The starting design is a 65-residue minibinder that lays its second and third helices against a largely helical, hydrophobic surface of a MerR family transcriptional regulator from Gammaproteobacteria.

Target: MNITVKTLTGTVLDDRVHLSLEEVCEACSVRTDWVVDLVNEGILEPSGDRRTEWKFSGSVLSRVQVARRLQSDLGINLAGIALAIDLLEEIEKMRCRLRGAHRESLNPEWPHR

Starting binder: SKSREDYEGLSAEELLRIAEEDARRFLSLAAQLKNASGEARKELIRESREISADIKIMRRVMDAQ

This is the structural model for those sequences.
């Protein structure tokens, strides 16, 4: 299974790595219920109509890991996590606008250390 | 909370620095929550809403430049 996934990503001409709900949970070591809660809170927006068909882009993994750290380190509820992630994304948008004005990003930092 | 006028005289670099400072303050307070009472948690949520509003104002000021 792992070898098959690596072979597909290594030999495919485009980056179509999409993860199922189960794969996200395994990759981030989190419970299925919790990822479903992230979707219900609007923190994650998979494609697909129902959770057995959900597909998450690989970029979602960093968002899930940030959310997990905010909950485990900070003990805030999911509504608070959603706000913290939105706040950090607003910062990154400001960084990107400044990078556009100054050519290159110096050190974009995601949510804190 | 602050107003748009508080930020309109500032450069994009200064706006980002203030916004990053605000975000760091939010995360620093949040990192203390595992040892804090429910009152500290309520304060975090209140502060985060004000910070989010301020950062959106700063971004709009930056966009207008």

Along the binder's second helix, E13, L16, A19, A23 and F26 meet target L98, R95, M94, I91 and A84, respectively. On its third, I55 rests against target L87 and I91, and M62 against M94 and R97. Salt bridges join binder E20, R59 and D63 to target R95, E90 and R97. Every structure and binding outcome here is computed, and none has been measured.

## Variant 1: E20Y + F26A

Q: Binder E20 pairs with target R95, and F26 leans on target A84. What does E20Y + F26A do?

A: The predicted effect is negative. Y20 only grazes target I91, A26 hardly reaches L87, and binder I55 loses its packing. Giving up a salt bridge and a large ring may both cost something.

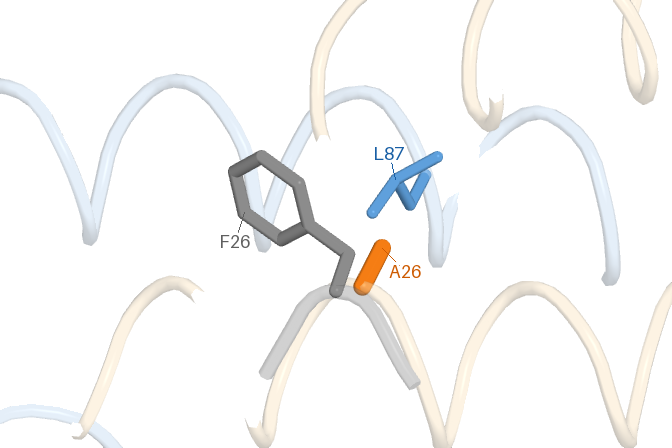
F26A beside target L87, with the old side chain gray, the new one orange and the target's residues blue. The close-ups each come from a single predicted structure, whose polar contacts are dashed; the description keeps to bonds found in a majority of the models.

## Variant 2: L27I

Q: Binder L27, on the second helix, brushes target L70, L74 and L88. How does L27I fare?

A: It is predicted to be harmful. I27 keeps only a light touch on L74, although binder K56 gains a salt bridge to target D86. Branching nearer the backbone may fit this spot less well.

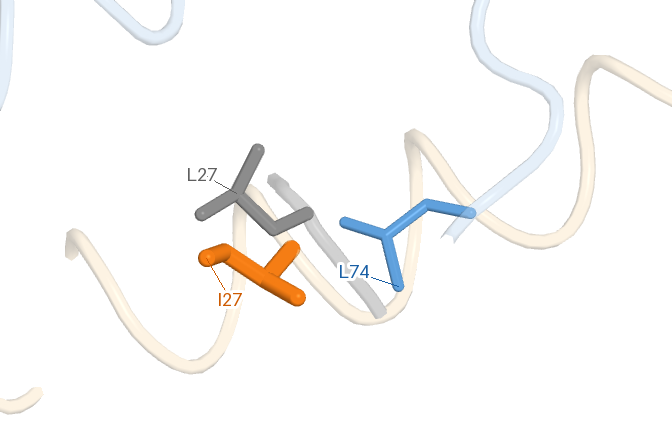
L27I next to target L74.

## Variant 3: A30V

Q: Binder A30, further along that helix, just reaches target L74. What comes of A30V?

A: The swap is predicted to boost binding, and this variant becomes the working design, the base for further swaps. V30 nestles against target I76, G80 and L83. Binder L27 also settles on target L88, and binder K34 hydrogen-bonds to the backbone of target G75. Valine probably fills space that alanine leaves open between the target's loop and helix.

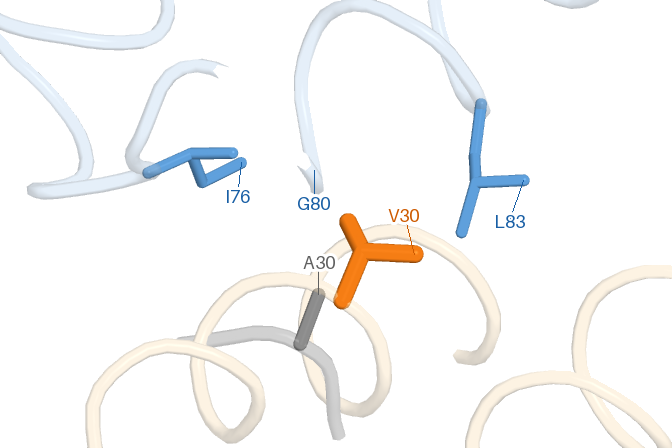
A30V among target I76, G80 and L83.

## Variant 4: A19W + E20W

Q: Binder A19 sits against target M94, beside the E20 salt bridge to target R95. What happens with A19W + E20W?

A: The predicted effect is strongly negative, and no reliable bound arrangement emerges. Two tryptophans may be too bulky where the helices lie close together.

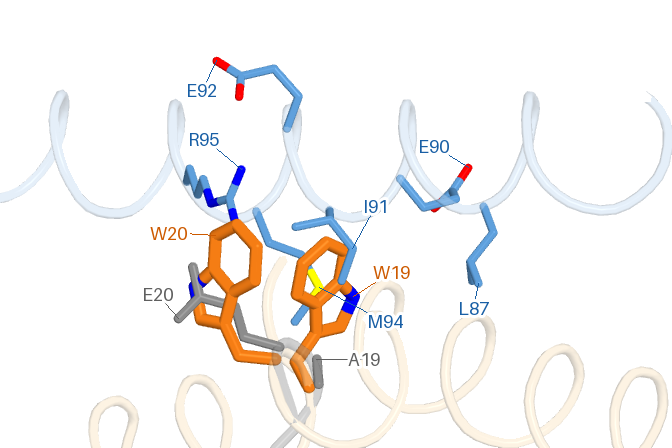
A19W + E20W overlaid on the earlier pose, near target I91, M94 and R95.

## Variant 5: M58Y + D63Q

Q: On the binder's third helix, M58 skims target M94 and D63 forms a salt bridge with target R97. What about M58Y + D63Q?

A: The pair is predicted to be harmless, but brings no clear gain and is not kept. Y58 still skims M94, while Q63 lies against R97 without the charge pairing. That salt bridge seems dispensable, at least in this combination.

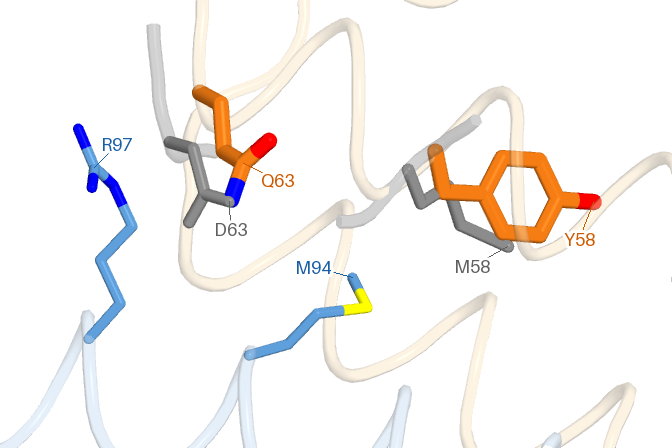
M58Y + D63Q with target M94 and R97.

## Variant 6: F26L + I55V

Q: Binder F26 now covers target L83, A84 and L87, while I55 meets target L87 and I91. Where does F26L + I55V lead?

A: It is predicted to be helpful, and both swaps enter the working design. L26 holds A84 and L87, and V55 holds L87. Binder I45 and K56 gain packing against target L83 and E90, while binder L27 and K34 lose theirs against L88 and N77. Smaller hydrophobic side chains may let the third helix settle differently, though neither swap can be credited alone.

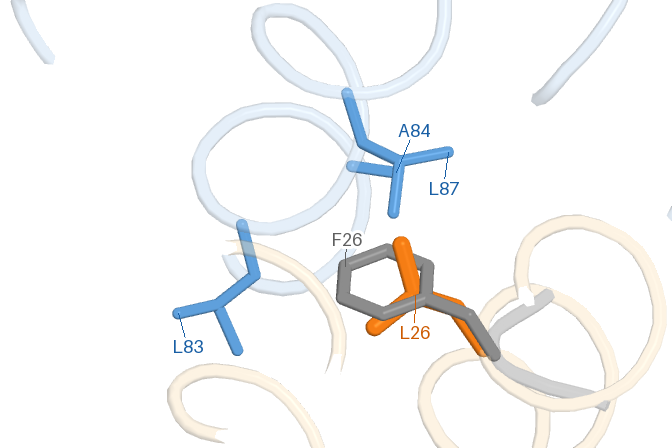
F26L facing target L83, A84 and L87.

## Variant 7: S52W + M62D

Q: Binder S52 touches target L87, and M62 lies across target M94 and R97, with a backbone hydrogen bond to R97. How does S52W + M62D turn out?

A: These third-helix swaps are predicted to diminish binding sharply, leaving the binder's placement uncertain. Tryptophan may crowd L87, aspartate may put a charge against nonpolar M94, or both.

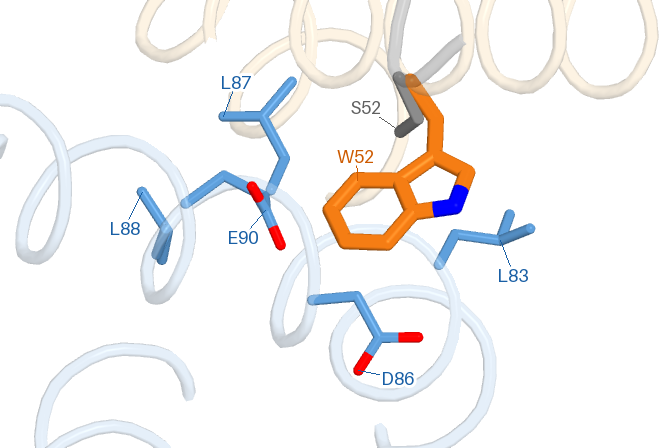
S52W overlaid on the earlier pose, near target L83, D86, L87 and E90.

## Variant 8: A31S

Q: Binder A31 lightly touches I76 in the target's loop. What is the effect of A31S?

A: The predicted effect is neutral, and alanine stays. S31 makes the same faint contact, suggesting that this edge of the interface has room for a small polar group.

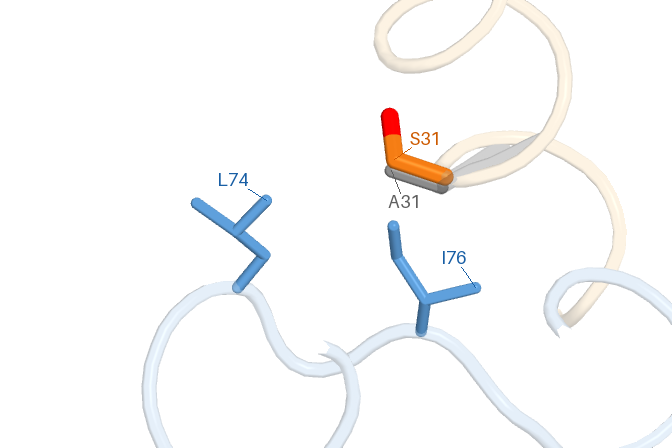
A31S beside target L74 and I76.

## Variant 9: V55N + D63E

Q: Binder V55 rests on target L87, and D63 holds target R97 through a salt bridge and a backbone hydrogen bond. What follows from V55N + D63E?

A: The combination is predicted to be very harmful and gives no trustworthy pose. Since glutamate preserves the charge, a polar asparagine against hydrophobic L87 is the likelier cause, but the swaps are not tested separately.

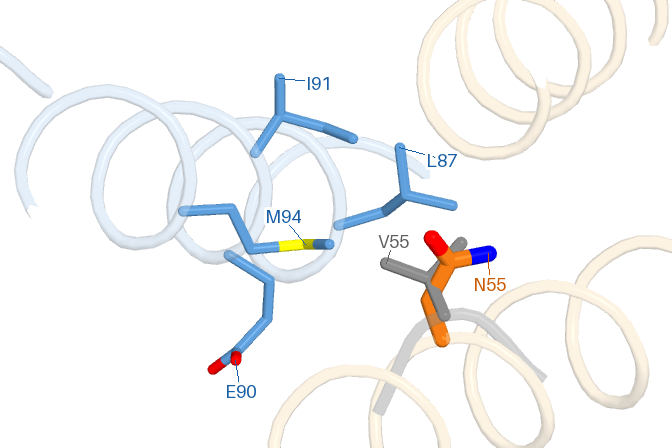
V55N overlaid on the earlier pose, near target L87, E90, I91 and M94.

## Variant 10: A12G

Q: Early in the second helix, binder A12 contacts target L98. What does A12G change?

A: It is predicted to be harmless, and the working design keeps alanine. Without the methyl group, G12 scarcely meets L98, so this small contact probably contributes little.

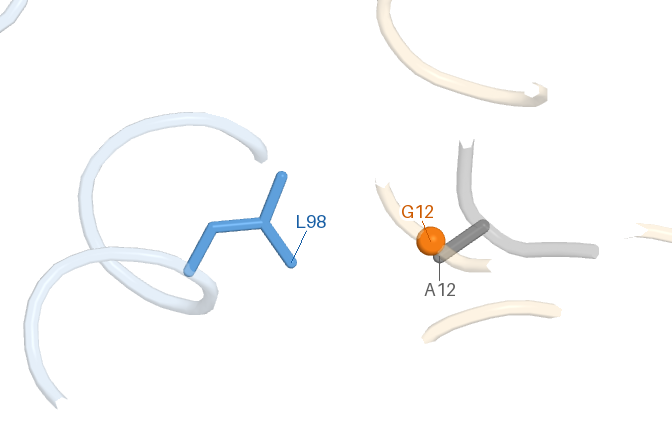
A12G next to target L98.

## Variant 11: M62V

Q: Binder M62 spans target M94 and R97. How does M62V compare?

A: The predicted effect is large and negative. V62 still touches R97 but loses both M94 and the backbone hydrogen bond. Farther away, binder K34 and I45 let go of target G75 and L83, while binder L16 and A23 pick up M94 and L87. A short, branched valine probably cannot supply methionine's flexible reach.

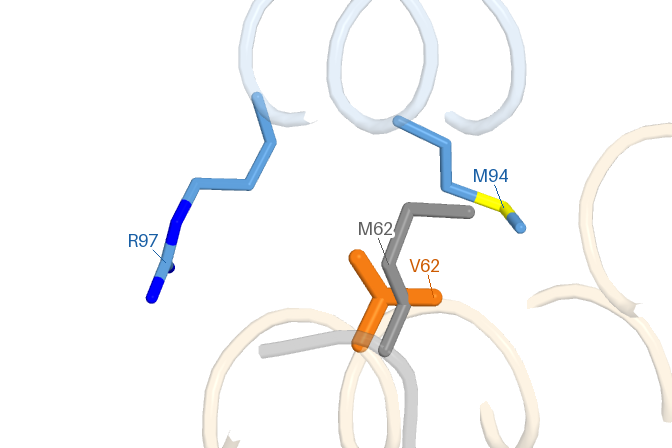
M62V with target M94 and R97.

## Variant 12: V30L + M62L

Q: Binder V30 fits against target I76, G80 and L83, and M62 against M94 and R97. What does V30L + M62L bring?

A: It is predicted to diminish binding greatly. L30 trades target L83 for A84, while L62 keeps methionine's contacts. Binder L26, K34 and I45 lose their holds on target A84, G75 and L83. Leucine at 30 may displace its neighbours, but the contacts do not fully explain so large a drop or settle which swap causes it.

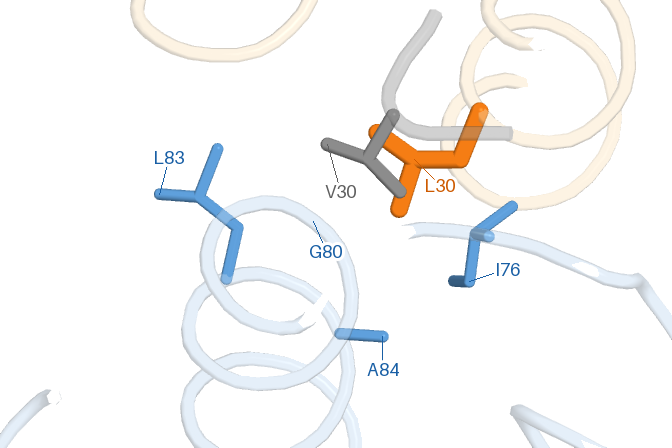
V30L among target I76, G80, L83 and A84.

## Variant 13: K34S + M62W

Q: Binder K34 hydrogen-bonds to the backbone of target G75, at the opposite end of the interface from M62 on target M94 and R97. What happens with K34S + M62W?

A: The pair is predicted to be severely harmful, with no dependable placement on the target. Serine may be too short to reach the loop, and tryptophan too wide for methionine's place.

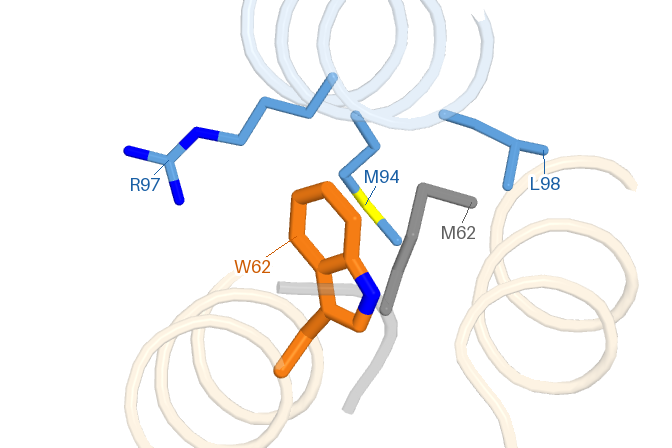
M62W overlaid on the earlier pose, near target M94, R97 and L98.

## Variant 14: A40E

Q: Binder A40, on the third helix, has no consistent contact with the target. How does A40E fare?

A: It is predicted to make little difference and is not carried forward. E40 finds no steady partner either, presumably because it lies away from the interface.

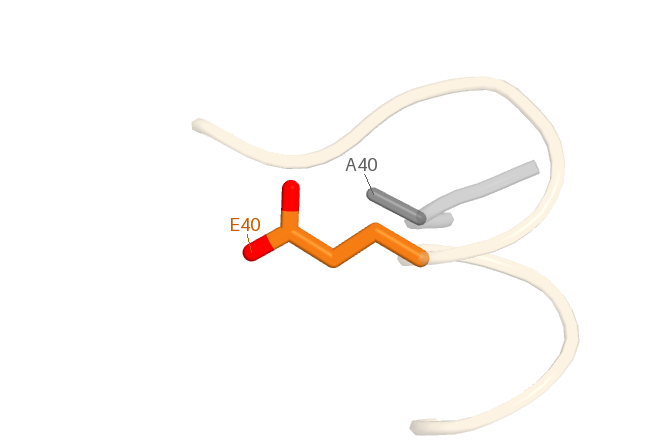
A40E, with no target residue near enough to draw.

## Variant 15: L16D + A23V

Q: Binder L16 lies along target R95 and L98, while A23 sits loosely by target L87, L88 and I91. What comes of L16D + A23V?

A: The predicted effect is heavily negative, and no convincing complex forms in the model. Despite the nearby arginine, aspartate probably cannot replace leucine's nonpolar packing. Valine could also crowd the gap between the helices.

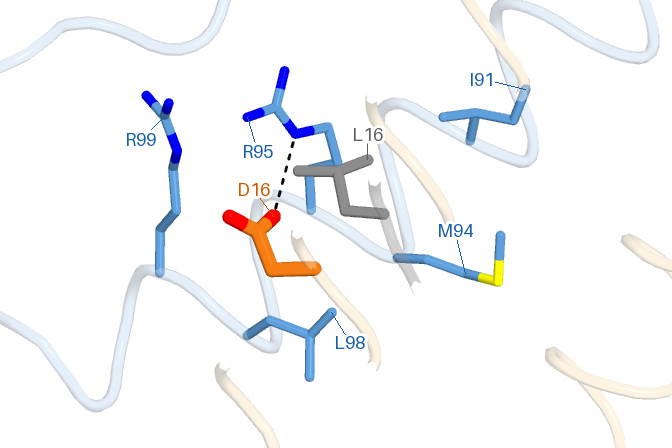
L16D overlaid on the earlier pose, near target M94, R95 and L98.

## Variant 16: L15V + I51A

Q: Binder L15 and I51 make glancing contacts with target M94 and L87, respectively. What does L15V + I51A do?

A: It is predicted to diminish binding steeply, with no well-defined pose. Such faint contacts do not explain the result. These side chains may instead help hold the binder's own helices together.

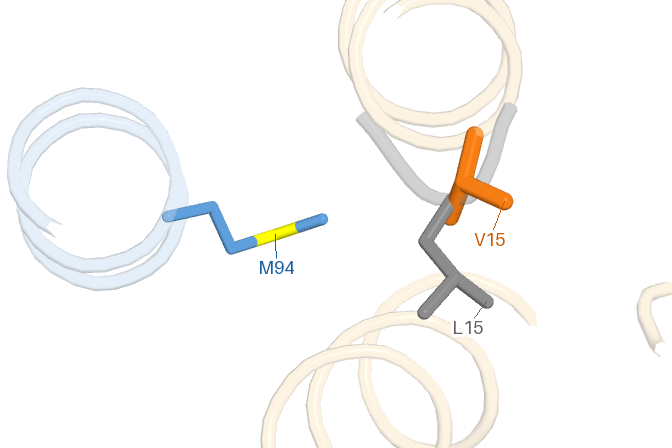
L15V overlaid on the earlier pose, near target M94.

## Variant 17: E13M

Q: Binder E13 rests against target L98. What about E13M?

A: The swap is predicted to be harmful. M13 still rests on L98, and binder A23 gains target L87, while distant binder K34 and I45 lose target G75 and L83. The local contacts offer no clear reason for the decline.

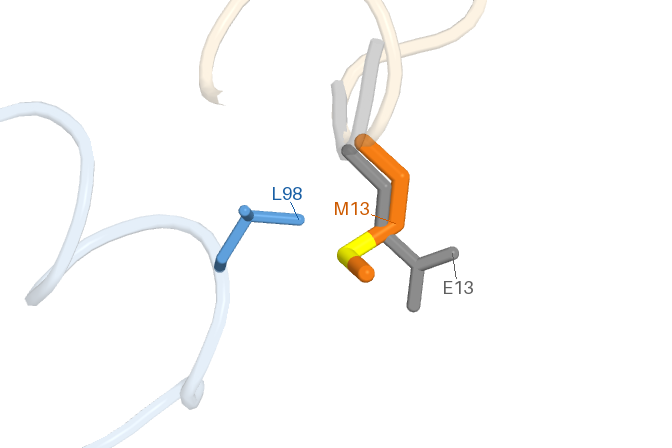
E13M beside target L98.

## Variant 18: L26F + V30Q

Q: Binder L26 meets target A84 and L87, and V30 meets target I76, G80 and L83. Where does L26F + V30Q lead?

A: The predicted effect is positive, and both swaps join the working design. The restored F26 covers L83 as well as A84 and L87, while Q30 keeps only I76. Binder K34 moves its hydrogen bond from the backbone of target G75 to that of L74, and binder I45 leaves L83. The ring may take over valine's packing on L83 while glutamine lies by the loop, so the best choice at each position may depend on the other.

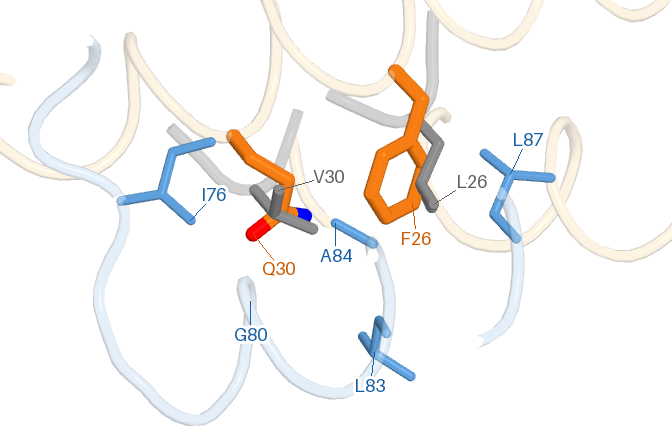
L26F + V30Q with target I76, G80, L83, A84 and L87.

## Variant 19: D63Y

Q: Binder D63 still has its salt bridge and backbone hydrogen bond to target R97. How does D63Y turn out?

A: It is predicted to be very harmful. Y63 keeps the backbone bond, lies against target K93 and R97, and hydrogen-bonds to the K93 backbone, but the salt bridge is gone. Glutamine is tolerated here in variant 5, so the ring's bulk may matter more than the lost charge.

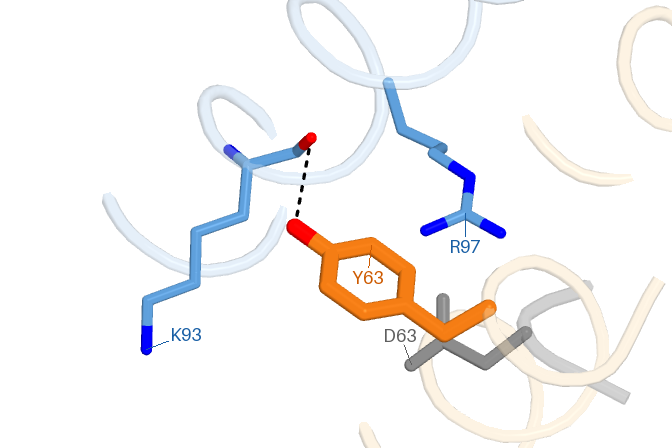
D63Y with target K93 and R97.

## The resulting design

The best design is variant 18, predicted to bind far better than the start. It descends from variants 3 and 6, and because position 26 returns to phenylalanine, its net change is A30Q + I55V.

Final binder: SKSREDYEGLSAEELLRIAEEDARRFLSLQAQLKNASGEARKELIRESREISADVKIMRRVMDAQ

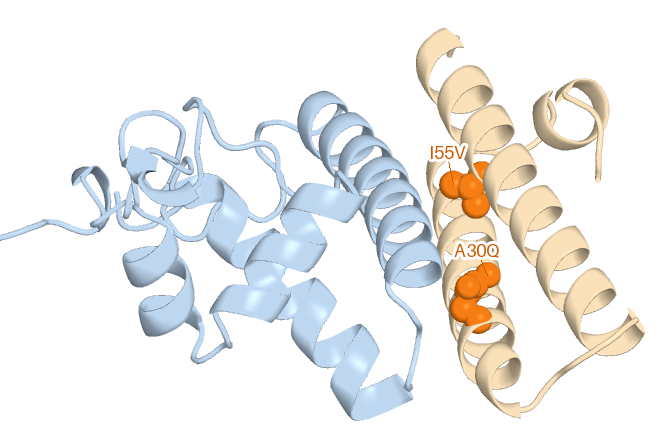
The whole final complex, with the target pale blue, the binder pale orange and the side chains that differ from the start as orange spheres.

## What this target wants from a binder

The predictions favor a mostly nonpolar face, spread over two helices, that follows the target from L83 and A84 through L87 to M94 and L98. On the binder, that means phenylalanine or leucine at 26, a compact hydrophobic residue such as valine at 55, leucine at 16 and small alanines at 19 and 23. Much of this rests on paired swaps. The case for methionine at 62 is firmer, since every variant replacing it fares far worse, including valine alone.

Near the target's L74 to I76 loop, the predictions favor more reach than alanine at binder position 30, either valine or glutamine together with F26, with binder K34 bonding to the target's backbone. Binder E20, R59 and D63 flank the nonpolar face with charges that complement target R95, E90 and R97, although glutamine appears acceptable at 63.

The modelled results argue against large rings at binder positions 19, 20, 52, 62 and 63, polar side chains at 16, 55 and 62, and trimming L15 and I51 together. They also prefer L27 to isoleucine and E13 to methionine. Peripheral positions 12, 31 and 40 accept the swaps tried, with no clear predicted gain.